# Fitting a nanobody to a helical surface of RsbW

How do you cover a surface where charged and oily side chains sit side by side? Hydrophobic groups gain from being buried, while charges pay for losing their water. That was the problem on this helical site of the serine/threonine-protein kinase RsbW from Nocardioides scoriae. Every structure and outcome you will see was computed, and none was tested by experiment.

Here is the target: MTSTSVVTPEGPTVSNRPDVELRLPAESAYVAVLRMTTAGLAARLDFTLDDIEDLRMAVGEACALVLEHASARGDLRASFDLSDGSIRVSISADSEPGSEPDSDSFGWQVLTALTSDVRTHREGALLWVSFTVRSSITA

And here is the starting nanobody: EVQLVESGGGLVQAGESLRLSCAASGSVLSTGSVGWYRQPPGKQREGVAAIFTTGTEVYAESVKGRFAISKANAKNTVYLQMNSLRPEDTAVYYCKVNVNTRQYWGQGTQVTVSS

Computed backbone of the complex, before any changes:
């Protein structure tokens, strides 16, 4: 974890926008919106019904990881980068200082078993969890 | 509505085995993910094992190698084989099924492991 935030370069706008973004209240009730959105995007990319159901579970676990120690009144944010047969999902929330996902936790085990390239980092108060899911059809 | 009934809990000594069963109404186990969770005394509920729709199995690190989850689709039943039990495994064990966007929980079965 770095002690320095990434500084956006000044000058020409660099497009680093994800294909889809959501900003939601940091409340467990809104996790269902993330799961529905993820499923809809996966359906456009030839994910099987079984892949989509497991993806919903992975998104739920990632959300639980960032929300476990979430600060009051922060946002839950998600971004999605779509490729042929795959989705990169990044989820963040403001979290209590010093909280980190336990890599031995059941939720972590679910996330890493259902997805690939799972990453976390902390940037100030923000905890990020990101991962990639590939359609079983394109494997 | 899905109904889940756990059974197989009890009092055993450390090192012994138990097999928990979760009987589900309807044929929901073939279309959903199924897991076992437990709540130790005075602690929050924690995940133990799960089997997902693609067949992927996941285990908590503390039970890996000792516990095994399985499904018997013909009986609409999920099992948790628990071997080499430890006092730390003492908890109420719950079956959970996720189908579509809905979650269903059983009422729980007590497992007590004496030292």
């Amino acid at each position: 974890m770095t002690s320095t935030s990434v500084v956006t370069p000044e000058g020409p706008t660099v497009s680093n926008r994800p294909d889809v973004e959501l900003r939601l209240p940091a409340e467990s009730a809104y996790v269902a919106v993330l799961r529905m959105t993820t499923a809809g995007l996966a359906a456009r990319l030839d994910f099987t019904l079984d892949d989509i159901e497991d993806l919903r579970m992975a998104v739920g676990e990632a959300c639980a990881l960032v929300l476990e120690h979430a600060s009051a009144r922060g946002d839950l944010r998600a971004s999605f980068d779509l490729s042929d047969g795959s989705i990169r999902v990044s989820i963040s929330a403001d979290s209590e200082p010093g909280s980190e996902p336990d890599s031995d936790s059941f939720g972590w085990q679910v996330l890493t078993a259902l997805t690939s390239d799972v990453r976390t980092h902390r940037e100030g108060a923000l905890l990020w969890v990101s991962f990639t899911v590939r359609s079983s059809i394109t494997a | 509505e899905v109904q889940l009934v756990e059974s197989g809990g009890g009092l055993v000594q450390a090192g012994e085995s138990l097999r928990l069963s979760c009987a589900a109404s309807g044929s929901v186990l073939s279309t959903g993910s199924v897991g076992w969770y437990r709540q130790p005394p005075g602690k929050q509920r924690e995940g133990v094992a799960a089997i997902f729709t693609t067949g992927t199995e996941v285990y908590a690190e503390s039970v890996k190698g000792r516990f095994a989850i399985s499904k018997a689709n013909a009986k609409n039943t999920v099992y948790l084989q628990m071997n080499s039990l430890r006092p730390e495994d003492t908890a109420v064990y719950y079956c959970k099924v996720n189908v579509n966007t809905r979650q269903y929980w059983g009422q729980g079965t007590q497992v007590t492991v004496s030292s």

We number each chain sequentially, rather than by an antibody scheme. At the start, the binder's CDR2 loop spanned the target's acidic Asp50, Glu53 and Asp54 and its hydrophobic Met57, Phe106, Val110 and Leu114, with CDR3 alongside. Each candidate made swaps in the best design so far and was judged against it.

## 1. Asn98Asp + Thr101Gly

We begin in CDR3, where Asn98 rested on the target's Met57 and Thr101 had no steady contact. All told, this variant was predicted to bind more strongly, and both swaps were kept.

Asp98 stayed on Met57 and formed a salt bridge with the target's Arg35, while Gly101 barely grazed the surface. The bridge may have outweighed repulsion from the target's nearby Glu53, but we cannot divide the credit.

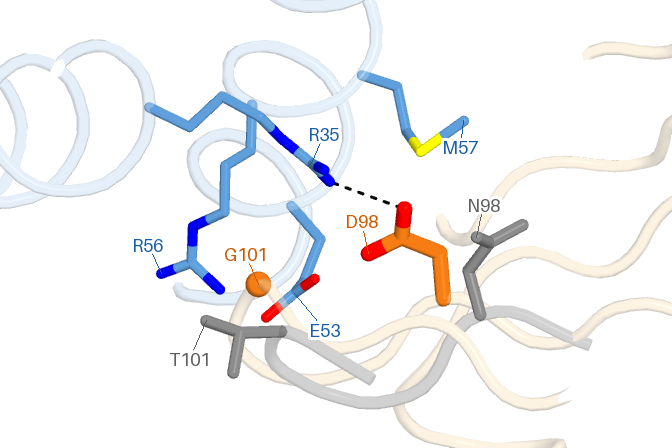
Asn98Asp + Thr101Gly by the target's Arg35, Glu53, Arg56 and Met57, with old side chains gray, new ones orange and target residues blue. Each close-up shows one of several predicted models, with close polar atoms joined by dashes; the text goes by what most predictions agree on, which may be fewer bonds.

## 2. Val58Ile + Val99Leu

Val58, in CDR2, lay against the target's Phe106, Gln109 and Val110, while Val99, in CDR3, only brushed its Glu53. Introducing these swaps lowered the predicted affinity, so they were dropped.

Ile58 met the same partners and Leu99 remained peripheral, but the binder's Thr56 lost the target's Leu114. Perhaps the added bulk nudged the loop away.

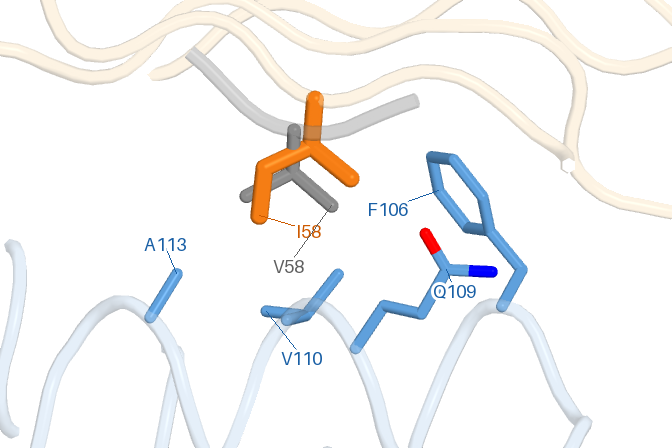
Val58Ile with the target's Phe106, Gln109, Val110 and Ala113.

## 3. Phe52Tyr + Tyr59Leu

Both positions are in CDR2. Phe52 covered the target's Met57, Val110 and Leu114, and Tyr59 skimmed its Phe106 and Gln109. Carrying these swaps, the binder was expected to bind better, and it became the best design so far.

Both new residues kept the old partners. Elsewhere, the binder's Thr56 gained the target's Ala113, and its Tyr37 left the target's Phe106. That suggests a small reseating, which either swap could have caused.

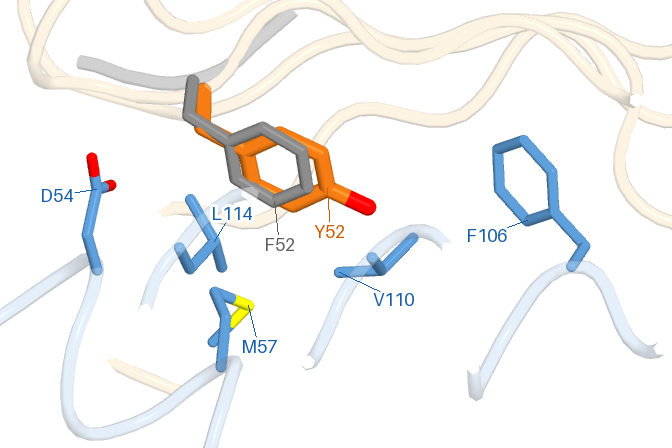
Phe52Tyr with the target's Asp54, Met57, Phe106, Val110 and Leu114.

## 4. Tyr52Gln + Thr56Asp

Tyr52 sat on that same hydrophobic patch, and Thr56, also in CDR2, touched the target's Ala113 and Leu114. Overall, the variant was predicted to bind far more weakly and was discarded.

No reliable pose emerged, so we have no new contacts to read. Trading a ring for an amide while bringing a charge against nonpolar residues plausibly undermined the patch.

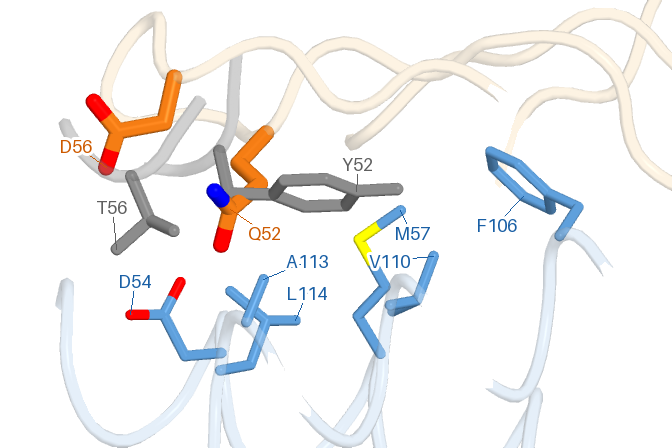
Tyr52Gln + Thr56Asp with the target's Asp54, Met57, Phe106, Val110, Ala113 and Leu114.

## 5. Asp98Asn + Asn100Lys

Back in CDR3, Asp98 lay on the target's Met57 near its Glu53, and the backbone of Asn100 hydrogen-bonded to that glutamate. These swaps lowered the computed affinity and were set aside.

Asn98 removed the like-charge pairing, and Lys100 kept the backbone bond without adding a salt bridge. The charges looked friendlier to Glu53, so the contacts do not explain the loss.

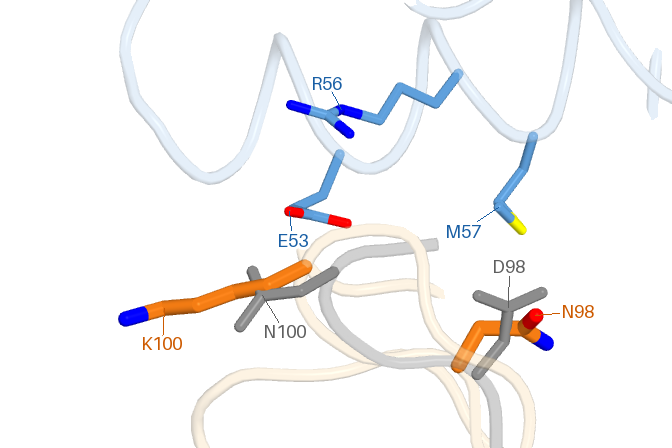
Asp98Asn + Asn100Lys with the target's Glu53, Arg56 and Met57.

## 6. Thr53Ala

Thr53, in CDR2, pressed on the target's Asp50 and Glu53 and hydrogen-bonded to its Asp54 through both backbone and side chain. With alanine here, the binder was predicted to bind better, and the swap was carried forward.

Ala53 gave up the hydroxyl's bond but preserved the packing and the backbone bond. A smaller side chain probably let the loop settle more comfortably among the acids. Notice that a hydrogen bond need not pay for the group that makes it.

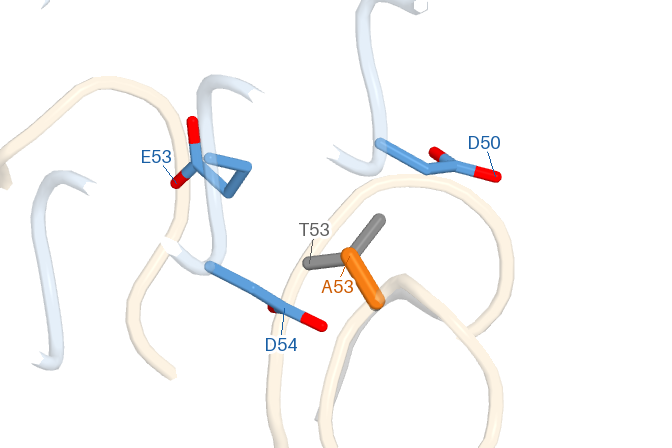
Thr53Ala with the target's Asp50, Glu53 and Asp54.

## 7. Ala50Pro + Leu59Ile

In CDR2, Ala50 hardly reached the target's Phe106, and the backbone of Leu59 by now bonded to its Gln109. On balance, the variant was predicted to bind no differently, and neither swap was adopted.

Pro50 and the binder's Ala60 both packed against Phe106, and Ile59 kept the backbone bond. However, the binder's framework residue Glu61 lost its own backbone bond to Gln109, so gains and losses may have cancelled.

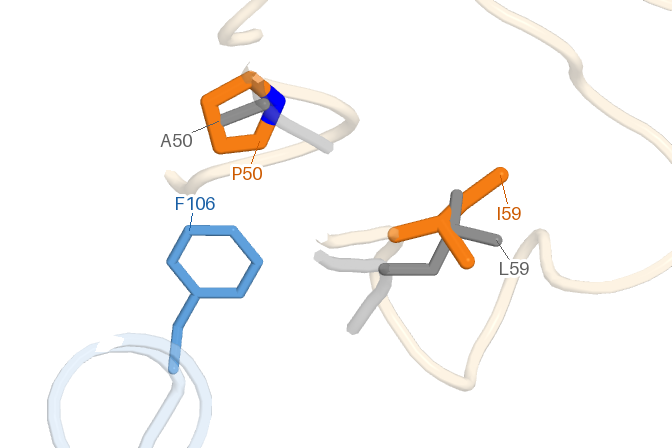
Ala50Pro + Leu59Ile with the target's Phe106.

## 8. Gly101Asp

Gly101, in CDR3, made only glancing contact with the target's Arg56. Introducing aspartate left the predicted affinity about the same, so glycine stayed.

Asp101 packed on Arg56 and formed a salt bridge with it. At the edge of an interface, where water competes for both charges, such a bridge may be worth little.

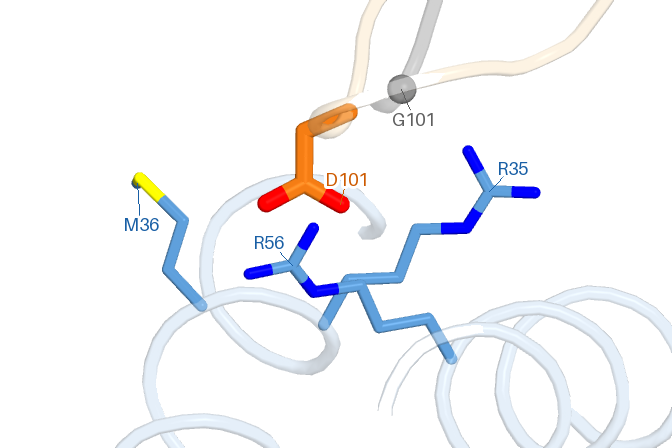
Gly101Asp with the target's Arg35, Met36 and Arg56.

## 9. Ala53Thr + Asp98Asn

Ala53 nestled against the target's Asp50, Glu53 and Asp54, and Asp98 lay on its Met57. Carrying these reversions, the binder was expected to bind far worse, and both were rejected.

Thr53 regained its side-chain bond to Asp54 but no longer packed on Glu53, while Asn98 stayed on Met57. Candidate 6 suggests that threonine was part of the cost. Asparagine may have added to it, having also featured in candidate 5.

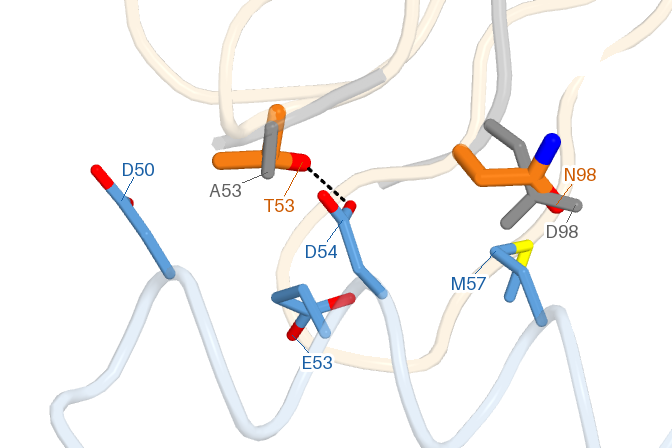
Ala53Thr + Asp98Asn with the target's Asp50, Glu53, Asp54 and Met57.

## 10. Thr54Ser + Val58Met

Thr54, in CDR2, packed on the target's Asp50 and Asp54 and hydrogen-bonded to the latter. Val58 touched the target's Phe106, Gln109 and Val110. Taken together, the swaps gave far weaker predicted binding and were dropped.

Ser54 kept the hydrogen bonding but lost the packing. Met58 reached the target's Ala113, while the binder's Thr56 lost that contact and its Glu61 lost the bond to Gln109. The missing methyl, the longer chain or both could be responsible.

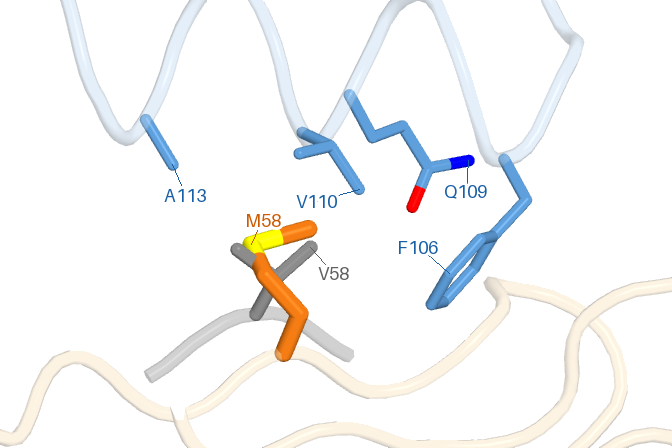
Val58Met with the target's Phe106, Gln109, Val110 and Ala113.

## 11. Tyr52Thr + Asn100Gln

Tyr52 covered the target's Met57, Val110 and Leu114, and Asn100 held its Glu53 through the backbone. Introducing this pair reduced the modelled affinity, and we keep neither.

Gln100 preserved the backbone bond. Thr52 found a hydrogen bond to the target's Asp54 but retained only Leu114 of the patch, and the binder's Thr56 and Glu61 lost contacts too. Losing the ring's broad surface seems the likelier cause.

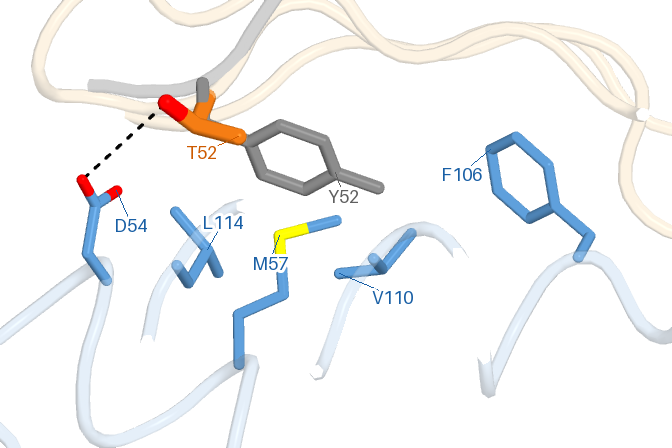
Tyr52Thr with the target's Asp54, Met57, Phe106, Val110 and Leu114.

## 12. Val58Ile + Leu59Phe

Val58 sat against the target's Phe106, Gln109 and Val110, beside the backbone bond from Leu59 to Gln109. With these swaps, the binder was predicted to bind worse, so the best design so far stood.

Phe59 kept that bond and Ile58 reached the target's Ala113, but the binder's Thr56 lost Ala113 and its Glu61 lost the bond to Gln109. Every enlargement at position 58 came with a lost Thr56 contact, which suggests crowding, although none was tested alone.

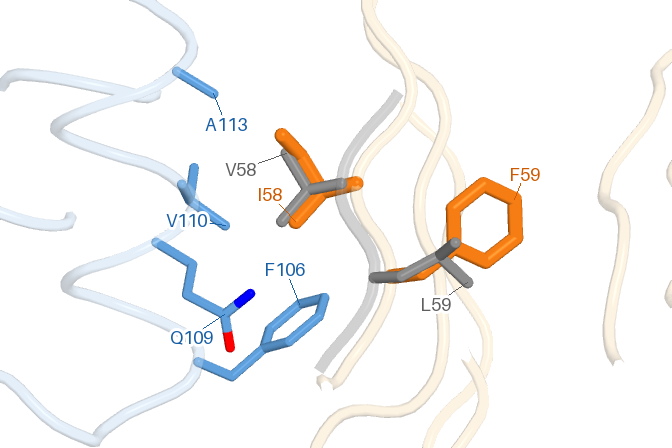
Val58Ile + Leu59Phe with the target's Phe106, Gln109, Val110 and Ala113.

## 13. Ala53Arg

Ala53 packed on the target's Asp50 and Glu53, its backbone bonded to the target's Asp54. All told, the arginine variant was expected to bind more weakly and was not kept.

Arg53 retained those contacts and made a salt bridge with Asp50, and the binder's Asn100 gained a backbone bond to the target's Arg56. Presumably, accommodating a long, charged side chain cost more than these returned.

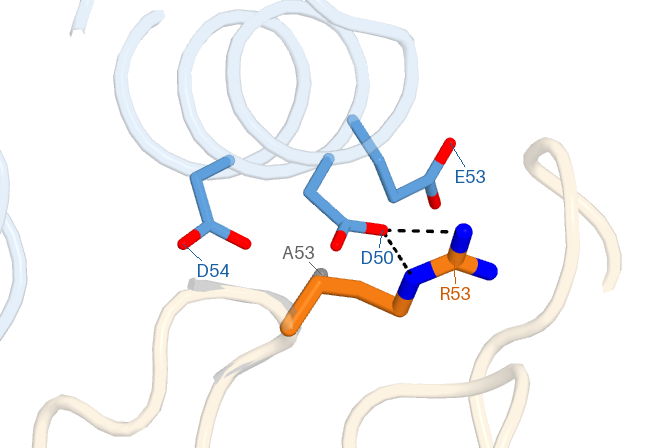
Ala53Arg with the target's Asp50, Glu53 and Asp54.

## 14. Thr56Phe + Gly101Gln

Thr56 leaned on the target's Ala113 and Leu114, while Gly101 grazed its Arg56. The two swaps lowered the predicted affinity and were discarded.

Gln101 packed on the target's Met36 and Arg56, and the binder's Ser33 met the target's Met57, but Phe56 held only Leu114. Since position 101 had tolerated aspartate, a poorly fitting ring is the more likely, though unproven, explanation.

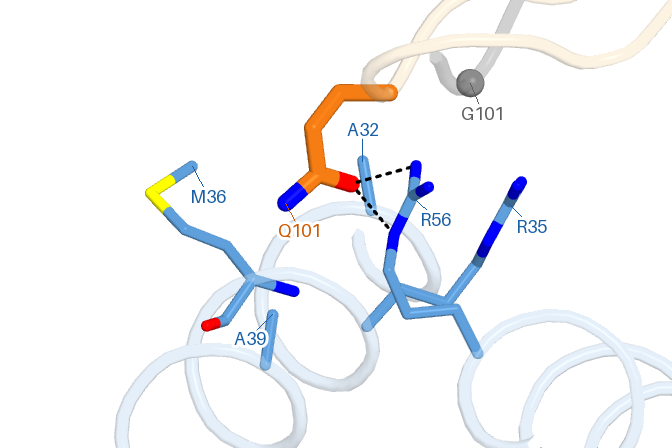
Gly101Gln with the target's Ala32, Arg35, Met36, Ala39 and Arg56.

## 15. Ala53Glu

Ala53, as before, faced the target's Asp50, Glu53 and Asp54. Carrying glutamate there, the binder was predicted to bind far worse, and alanine remained.

The packing and backbone bond survived, but the new carboxylate lay close to Asp50. Since threonine and arginine also trailed alanine, size probably mattered, with repulsion adding a further penalty.

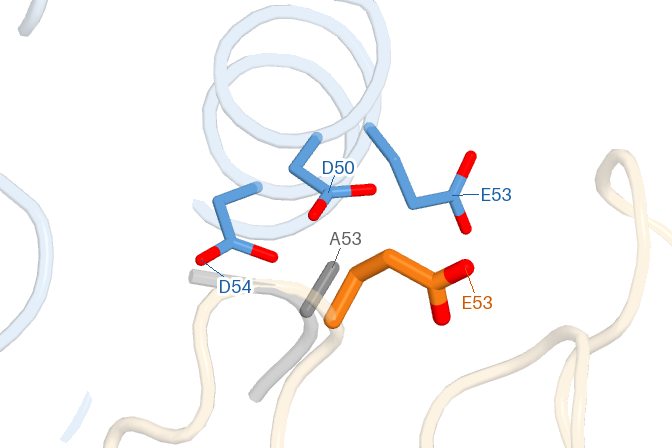
Ala53Glu with the target's Asp50, Glu53 and Asp54.

## What this target asks of a binder

The best design overall was candidate 6, carrying Phe52Tyr + Thr53Ala + Tyr59Leu + Asn98Asp + Thr101Gly. Its modelled interface was confident, and it was predicted to bind far better than the start.

Here is its sequence: EVQLVESGGGLVQAGESLRLSCAASGSVLSTGSVGWYRQPPGKQREGVAAIYATGTEVLAESVKGRFAISKANAKNTVYLQMNSLRPEDTAVYYCKVDVNGRQYWGQGTQVTVSS

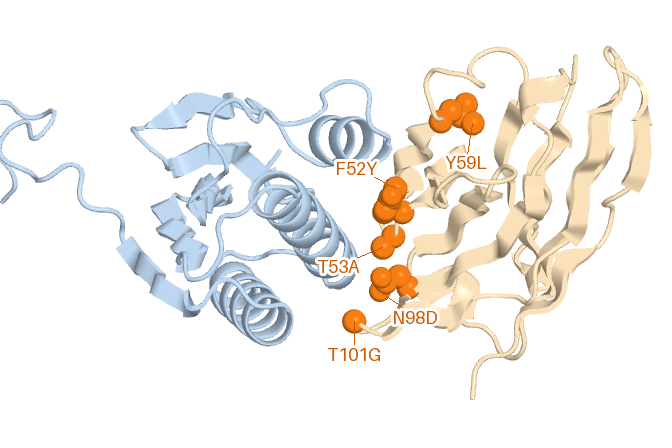
The final complex, with the target pale blue, the binder pale orange and side chains that differ from the start as orange spheres.

The predictions favor an interface carried mainly by CDR2. They favor an aromatic ring at binder position 52, over the target's Met57, Val110 and Leu114, and a small alanine at 53, against its acids. Threonine at 54 supplied both packing and hydrogen bonding to the target's Asp54. Compact Thr56 and Val58 suited the target's surface from Phe106 to Leu114, while binder positions 59 and 61 held its Gln109 through their backbones.

In CDR3, the predictions lean toward Asp98 on the target's Met57, although that swap was never isolated and its bridge to Arg35 did not persist. Asn100 offered a backbone bond to the target's Glu53, and position 101 accepted glycine or aspartate.

The clearest thing to avoid is a larger side chain at 53, especially an acidic one. Paired swaps also caution against losing the ring at 52, placing charge or bulk at 56, and enlarging 58. On this site, the predictions favor a close fit over extra salt bridges.